Biochemist: A tyrosine, the only one in the target sequence, sits on a strand in the binding site. The target is a HypC/HybG/HupF family hydrogenase formation chaperone from the Patescibacteria group, and the binder is an antibody Fv.

Target: MCVTFPGKIISKKGMTAVVESNGRKVEIKIDAVPDVKKEDWILVYGDLALKRMSKKEAEETIKILSND

Starting design: VH: QVQLVQSGAEVKKPGASVKVSCKASGYTFPYLLYSWVRQAPGQGIEWMGWIENDEGETNYAQKVQGRVTMTTDRSTSTAYMDLRSLRSDDTAVYYCARGYYFKVDDTLIADPMKVWGQGTTVTVSS VL: DVVMTQSPLSLPVTLGQPASISCRSSQSLVDKYGINALNWFQQRPGQSPRRLIYKASNRSSGVPDRFSGSGSGTDFTLKISRVEAEDVGFYYCMQDVQSPWTFGGGTKVEIK

This is the structural model for those sequences.
């Protein structure tokens, strides 16, 4: 499991969200970014969403991290 | 596919300076973190510092603070470590290692030292 | 500075048998997000170091699955489930929770 990787919000329930990250669906705490919506991109670190990312930034980051 | 190629071995006298280069091949990414470490003969590994390639922020180990300058040149994908006022106990193999970082607020989160250079032997003798 | 203490200093192993290396830190390696900032490196004879494990338990790309990391806080372990001849060399833990980043003293793994 990658510790730091972009993820896309699939669904949201309170202060947690199901996020698709690196080919897996994981439950992520969104306290730091409570206004995220379905289809938004975020940076996942452990089980936390740390910040929002643009789609372009997320896709570029995925490409780089996946190639290394 | 990323390779880090360092400059060749150096022999120096005490009081001189050395500048080691570390050239990255492959594509670029804005949030790269270059770390420099050294390993004296028969010894373990000592961290010297890092430089991030977006704003040029550095963080140096106190032991070399004041004698070291780390820089990057984005146009050539090259990191440099300049160590001044050399002493005999600076004799070591110097490595660059590259990773990634993410800034969240004022916190830098490292994914450090993922790719390593081949090392540069620096010998300091009178 | 965070002091990193490895044990044992020398670890003779039999091919095909497991090996275990301990790393203890003088203070917690848990960062402000709850993640253990502990890395493991392998240095084969005559070669540059290679990262095996980051954030305590995450295997770097291309590292065989016989390597695993575990632990939290101040106590960490690197395990090799079945030692192979190519695993000979030195192993180092490193913390990146605070500056200066510090390495353990190393553990020499050799075939007996």

Structural biologist: That is Tyr45, with numbering sequential along each chain, including VH and VL. The site also takes in the target's first few residues and a helix leading to its final residue, Asp68. Every structure and change in binding we discuss is computed by a model, not measured.

Biochemist: The first round is VH Phe29Tyr + VL Tyr54Ser. Phe29 rests against target Ile64, and Tyr54 against target Val3. Keep, cut, or indifferent?

Structural biologist: Indifferent; predicted binding is flat. Tyr29 retains Ile64 and hydrogen-bonds to target Thr61, and VH Tyr27 picks up target Lys63, but Ser54 loses Val3. Gains and losses may cancel, or all may be minor. The starting design remains the current lead.

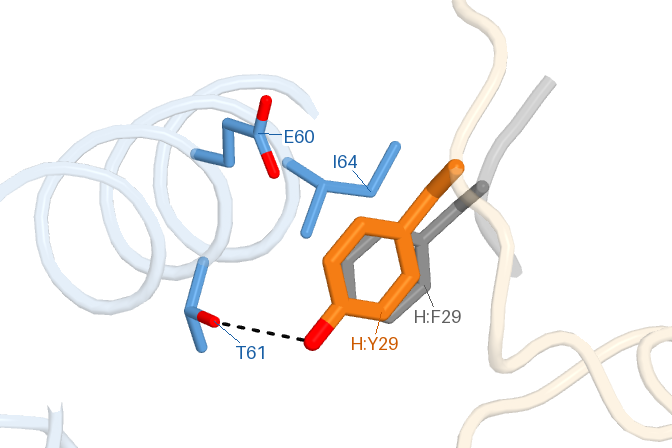
VH Phe29Tyr beside target Glu60, Thr61 and Ile64, with the old side chain gray, the new one orange and target residues blue. Dashes in these pictures mark polar contacts in a single prediction; the text follows the consensus of the predictions, so the two can differ.

Biochemist: Neither VH Thr28 nor VL Lys32 has a steady hold on the target. Is binding lower or higher after VH Thr28Ser + VL Lys32Ile?

Structural biologist: Neither; it is predicted to be essentially the same. The replacements don't engage the target either, and VH Tyr27 slips off target Asn67 at no apparent cost. Neither mutation is kept.

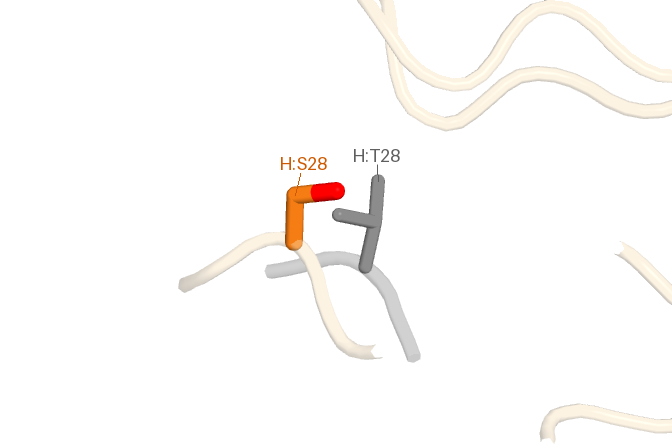
VH Thr28Ser, with no target residue near enough to draw.

Biochemist: VH Asp111, in CDR-H3, also lacks a regular partner on the target. Is VH Asp111Asn a poorer binder than the current lead?

Structural biologist: No, an equivalent one in the model. Asn111 makes no lasting contact, so the charge here seems unimportant. The lead stands.

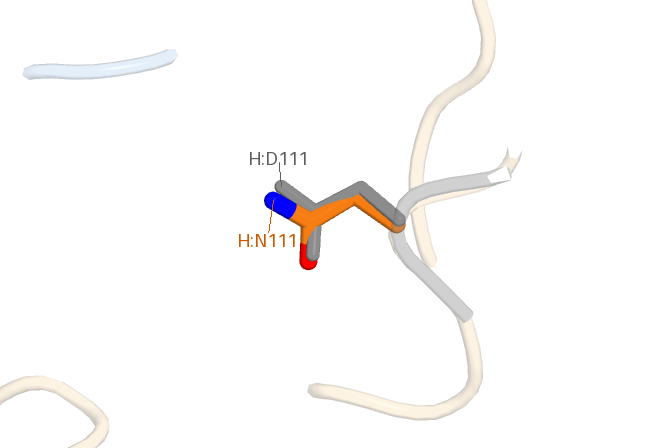
VH Asp111Asn, with no target residue close by.

Biochemist: In CDR-L1, Tyr33 lies against target Tyr45, Leu48 and Leu50, and Ile35 against Tyr45. Does VL Tyr33Phe + Ile35Phe weaken or strengthen the association?

Structural biologist: It is predicted to weaken it, so the pair goes. Phe33 keeps the same partners, while Phe35 adds target Val3 and Gly46. A ring at 35 may crowd the site, but the contacts alone don't explain the loss.

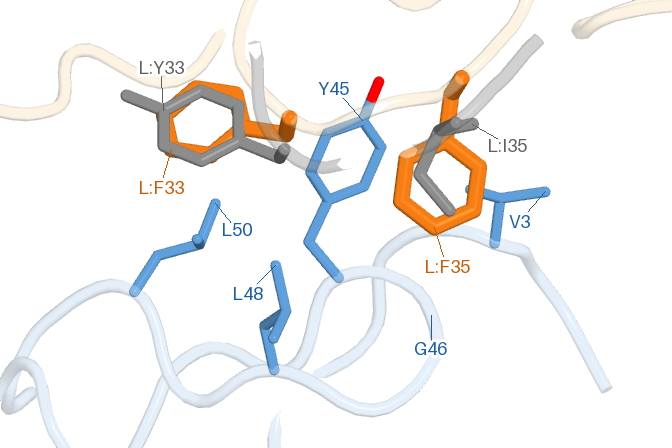
VL Tyr33Phe + Ile35Phe with target Val3, Tyr45, Gly46, Leu48 and Leu50.

Biochemist: Consider VH Phe102Leu + VL Ser99Thr. Phe102, in CDR-H3, nestles among target Thr4, Leu43 and Thr61; Ser99 makes no steady contact. Does this raise, lower, or preserve binding?

Structural biologist: It lowers predicted binding and is dropped. Leu102 reaches only Leu43, and Thr99 stays clear of the target. I suspect leucine cannot span the strand and helix as the flat ring does, though both mutations come together.

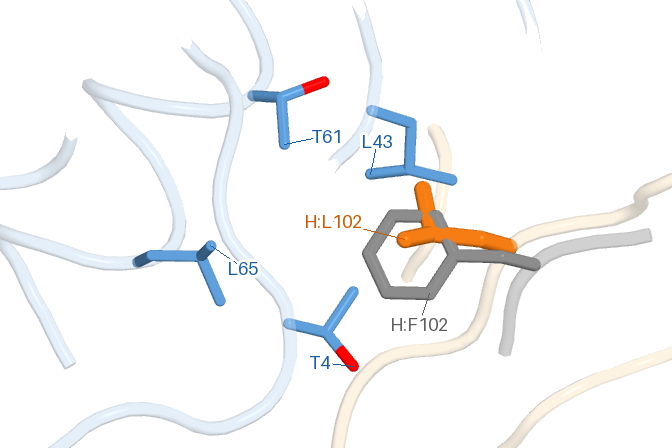
VH Phe102Leu among target Thr4, Leu43, Thr61 and Leu65.

Biochemist: Near that same Phe102, VH Val104 touches target Leu50. If VH Phe102Met + Val104Ile were made, would binding suffer?

Structural biologist: Yes, predicted binding would suffer badly, so we leave it. The model cannot place this antibody reliably, which leaves no contacts to read. Losing the ring while enlarging a neighbor may spoil the loop's fit, but that is conjecture.

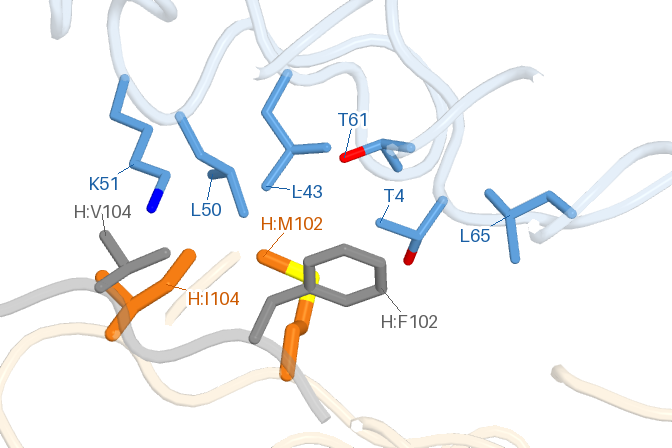
VH Phe102Met + Val104Ile with target Thr4, Leu43, Leu50, Lys51, Thr61 and Leu65.

Biochemist: Give me a call on VL Tyr54Lys, replacing the framework ring that meets target Val3: keep, cut, or indifferent?

Structural biologist: Indifferent; computed binding is flat, and the lead is unchanged. Lys54 finds no stable partner, VL Asn58 gains a hydrogen bond to the target's Met1 backbone, and VH Tyr27 loses target Asn67. The ring looks dispensable.

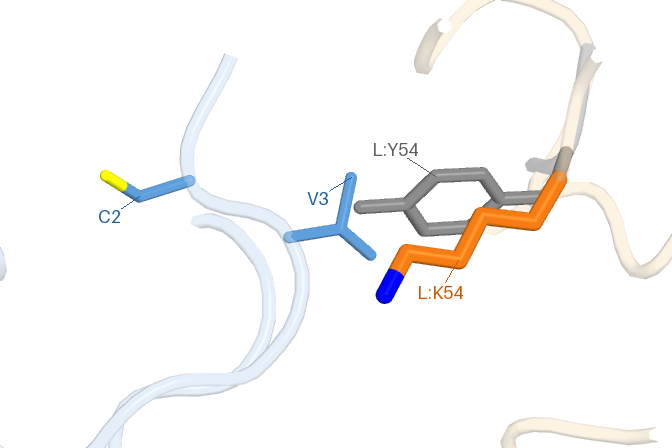
VL Tyr54Lys near target Cys2 and Val3.

Biochemist: Next is VH Phe102Ile + VL Asn58Asp. Phe102 spans target Thr4, Leu43 and Thr61, and Asn58, in CDR-L2, touches Val3. Is binding lower or higher?

Structural biologist: Lower, by prediction, so neither stays. Asp58 adds target Cys2 and a hydrogen bond to Val3's backbone. But Ile102 retains only Leu43, and VH Lys103 loses its backbone hydrogen bond to target Lys51. The missing ring is again the likely cause.

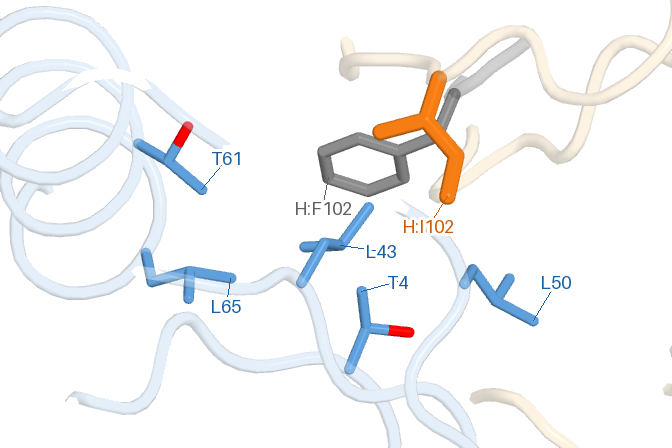
VH Phe102Ile among target Thr4, Leu43, Leu50, Thr61 and Leu65.

Biochemist: VH Tyr100 leans on target Ile64 and Leu65 and hydrogen-bonds to Asp68; VL Tyr33 covers Tyr45, Leu48 and Leu50. Is VH Tyr100Phe + VL Tyr33Phe a poorer binder?

Structural biologist: No, it is modelled as equivalent, and the lead holds. Phe100 keeps only Ile64, while Phe33 keeps all its partners. Neither hydroxyl appears essential.

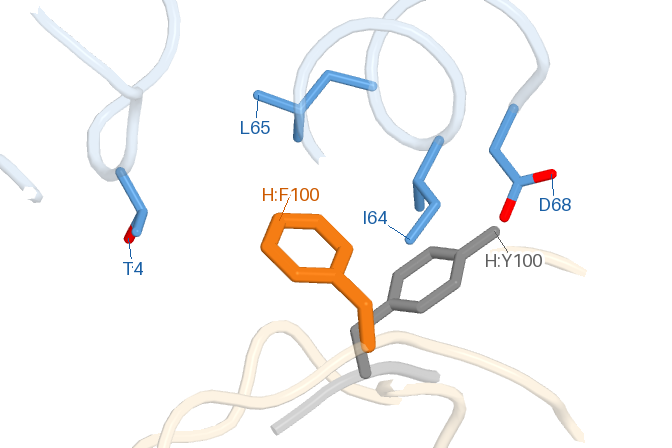
VH Tyr100Phe with target Thr4, Ile64, Leu65 and Asp68.

Biochemist: VH Val115, late in CDR-H3, has no steady target contact. Does VH Val115Arg weaken or strengthen the association?

Structural biologist: The prediction is that it strengthens it, making this the current lead. Arg115 forms a salt bridge with target Asp68, although VH Tyr27 loses target Asn67. The long, positive side chain presumably reaches a carboxylate that valine can neither touch nor complement.

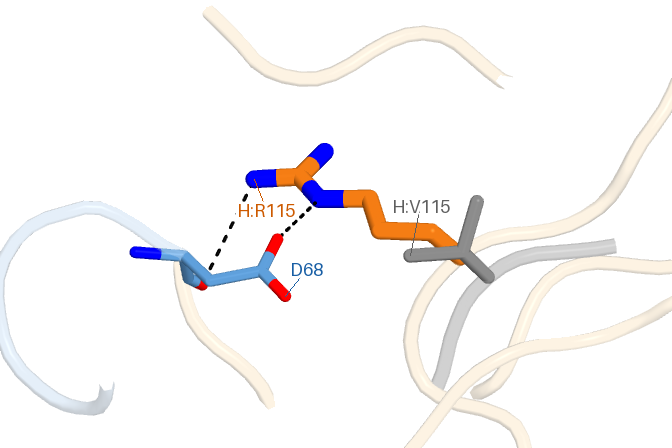
VH Val115Arg and target Asp68.

Biochemist: Consider VL Ala37Leu + Ser61Arg, in CDR-L1 and CDR-L2. Neither original residue engages the target. Does the pair raise, lower, or preserve binding?

Structural biologist: It raises predicted binding, and both join the lead. Leu37 just grazes target Tyr45, while Arg61 hydrogen-bonds to the backbone of target Ser66. Arginine suits the end of a helix, where carbonyls are often free, but I can't divide the credit.

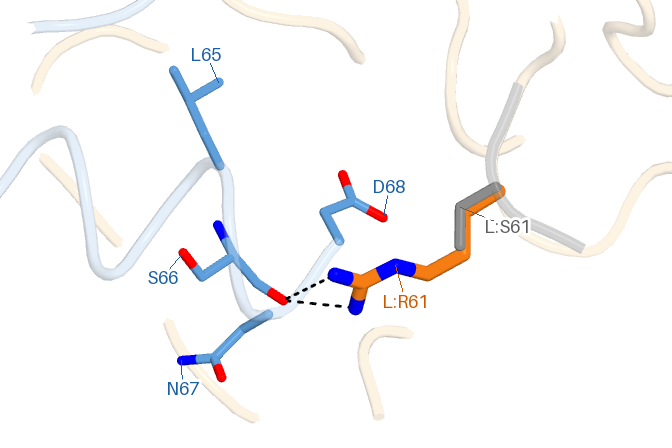
VL Ser61Arg near target Leu65, Ser66, Asn67 and Asp68.

Biochemist: VH Lys114 lies against target Asp68, and Arg115 has its salt bridge there. With VH Lys114Ala + Arg115Val, would binding suffer?

Structural biologist: Yes, it is expected to suffer, so both basic residues stay. Neither Ala114 nor Val115 holds the target. Undoing the salt bridge probably explains at least part of the loss.

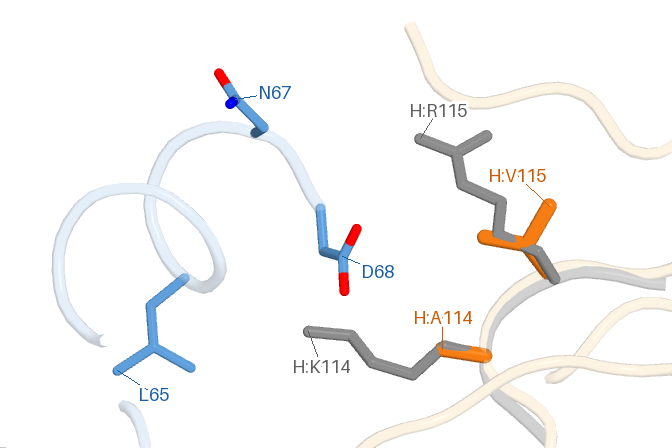
VH Lys114Ala + Arg115Val beside target Leu65, Asn67 and Asp68.

Biochemist: VL Ile35 touches target Tyr45, and VL Arg61 bonds to the Ser66 backbone. Your call on VL Ile35Gln + Arg61Lys?

Structural biologist: Cut; predicted binding worsens. Gln35 keeps Tyr45 and adds target Val3, but Lys61 only brushes Ser66. Either the lost hydrogen bond or a polar amide against greasy neighbors could be responsible.

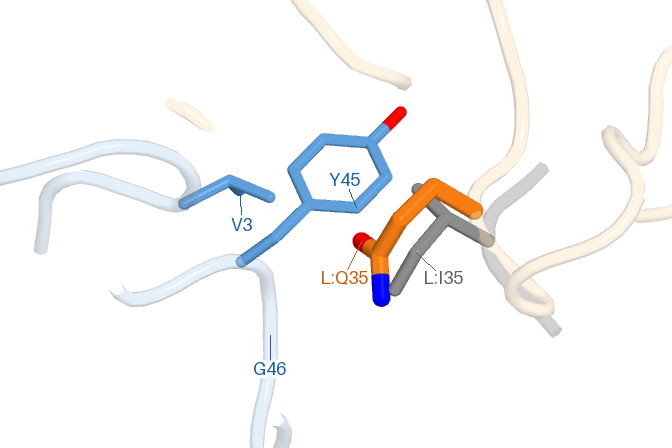
VL Ile35Gln with target Val3, Tyr45 and Gly46.

Biochemist: VL Tyr54 still sits against target Val3. Is binding lower or higher after VL Tyr54Met?

Structural biologist: Neither; the model has it essentially the same, so the lead keeps tyrosine. Met54 hardly reaches Val3. Together with the serine and lysine variants, this suggests the position contributes little.

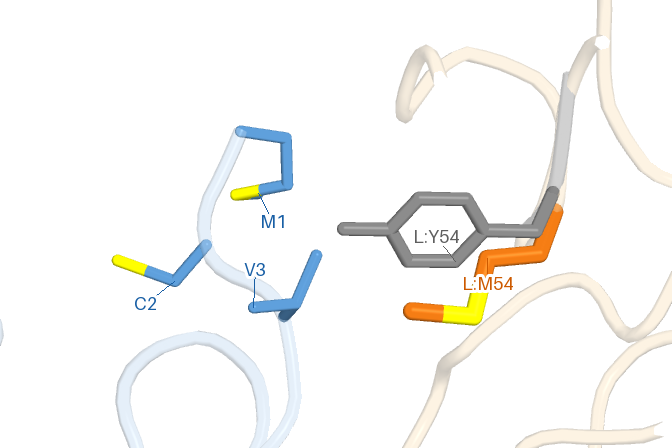
VL Tyr54Met near target Met1, Cys2 and Val3.

Biochemist: VH Asn53, in CDR-H2, has no steady contact, while VH Lys114 touches target Asp68. Is VH Asn53Gln + Lys114Arg a poorer binder than the current lead?

Structural biologist: No, it is a better predicted binder and becomes the lead. Gln53 stays off the target, Arg114 hydrogen-bonds to the backbone of target Leu65 and Asp68, and VH Tyr27 gains target Lys63. Arginine's forked tip can bridge backbone oxygens, making it the likelier contributor, though the pair doesn't prove that.

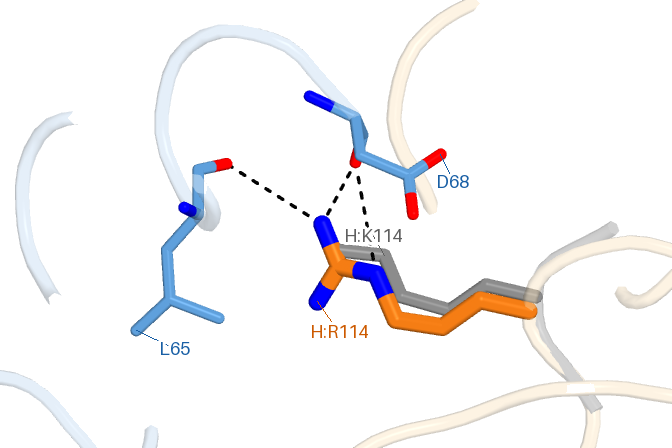
VH Lys114Arg with target Leu65 and Asp68.

Biochemist: Does VL Tyr33Asn + Ile35Tyr weaken or strengthen the association? Tyr33 covers target Tyr45, Leu48 and Leu50, and Ile35 meets Tyr45.

Structural biologist: It weakens it greatly in the model and is discarded. Asn33 loses Leu50, and VL Asp31 no longer nestles against Tyr45. Tyr35 adds target Val3 and Gly46, and VL Tyr54 hydrogen-bonds to the backbone of target Met1 and Val3. Those gains apparently cannot offset poorer cover of the hydrophobic patch, and the ring at 35 may itself be a burden.

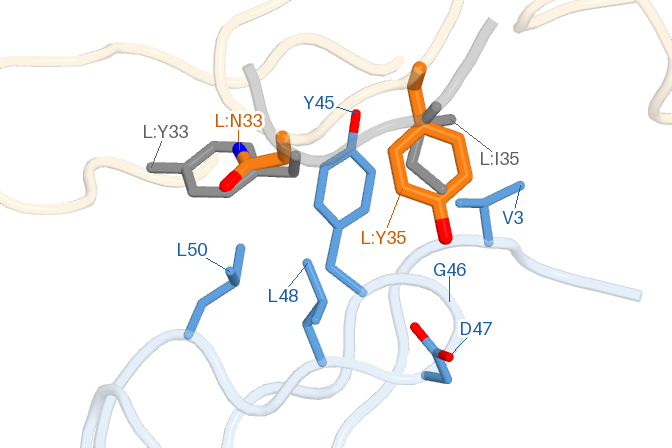
VL Tyr33Asn + Ile35Tyr with target Val3, Tyr45, Gly46, Asp47, Leu48 and Leu50.

Biochemist: Consider VL Tyr33Phe alone, on that same Tyr45, Leu48 and Leu50 patch. Does it raise, lower, or preserve binding?

Structural biologist: It preserves predicted binding, leaving the lead as it is. Phe33 meets the same residues, so the ring seems to suffice. That points to Ile35Phe as the trouble in round four, although the background differs.

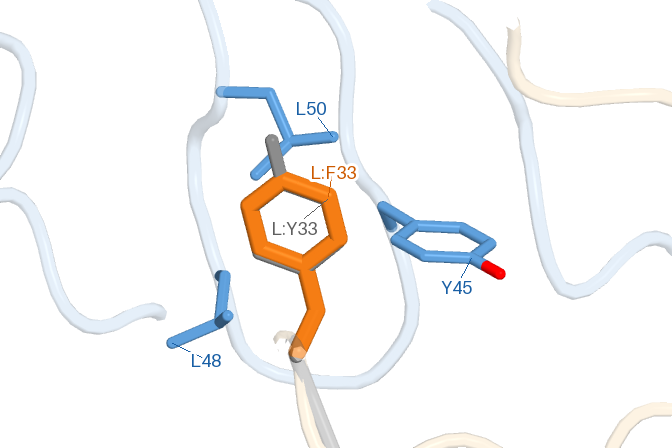
VL Tyr33Phe against target Tyr45, Leu48 and Leu50.

Biochemist: VH Arg114 bonds to the backbone of target Leu65 and Asp68. If VH Arg114Ala were made, would binding suffer?

Structural biologist: Yes, the model says it would, so arginine stays. Ala114 loses those bonds. VH Arg115 settles against Asp68, but VH Val2 loses that residue and VH Tyr27 loses target Lys63. This single mutation supports a real role for Arg114 in the modelled interface.

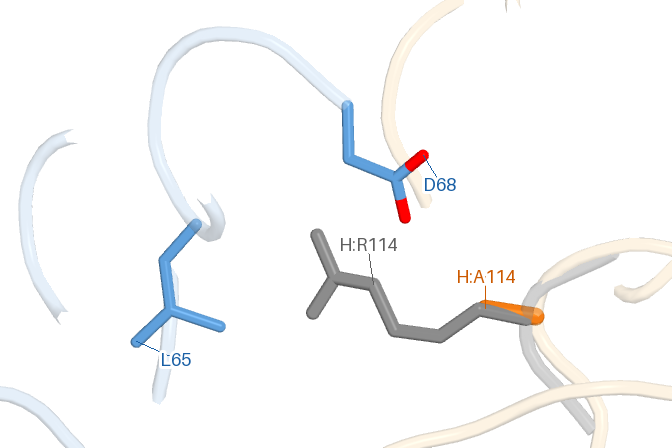
VH Arg114Ala beside target Leu65 and Asp68.

Biochemist: Which design is best overall?

Structural biologist: The lead from round fifteen, carrying VH Asn53Gln + Lys114Arg + Val115Arg and VL Ala37Leu + Ser61Arg. It is predicted to bind far better than the start, with a confidently modelled interface.

Final design: VH: QVQLVQSGAEVKKPGASVKVSCKASGYTFPYLLYSWVRQAPGQGIEWMGWIEQDEGETNYAQKVQGRVTMTTDRSTSTAYMDLRSLRSDDTAVYYCARGYYFKVDDTLIADPMRRWGQGTTVTVSS VL: DVVMTQSPLSLPVTLGQPASISCRSSQSLVDKYGINLLNWFQQRPGQSPRRLIYKASNRSRGVPDRFSGSGSGTDFTLKISRVEAEDVGFYYCMQDVQSPWTFGGGTKVEIK

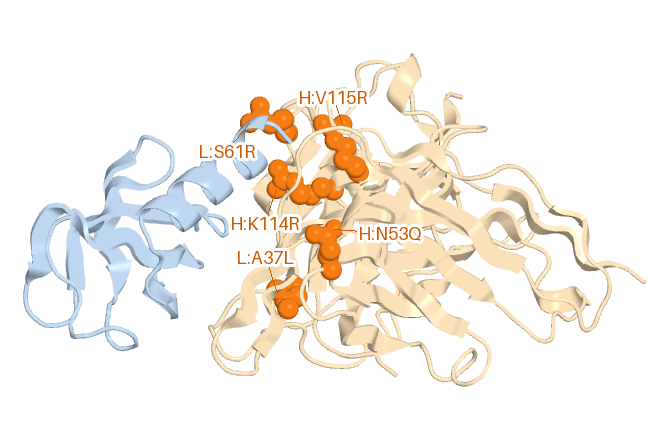
The final complex, target pale blue and binder pale orange, with side chains that differ from the start as orange spheres.

Biochemist: So what does this target want from a binder?

Structural biologist: The predictions favor arginines around the end of the target helix. VH Arg115 pairs with Asp68, as does the unchanged VH Arg98, while VH Arg114 and VL Arg61 bond to the nearby backbone. They also favor aromatic cover of the hydrophobic surfaces: phenylalanine at VH 102 across Thr4, Leu43 and Thr61, and tyrosine or phenylalanine at VL 33 over Tyr45, Leu48 and Leu50, with isoleucine at VL 35. VL 54 and the hydroxyl of VH Tyr100 appear negotiable.

Avoid shortening those arginines, removing the ring at VH 102 or VL 33, or putting a ring or amide at VL 35, bearing in mind that most of that evidence comes from paired mutations. Extra contacts around the target's first few residues never come with better predicted binding here.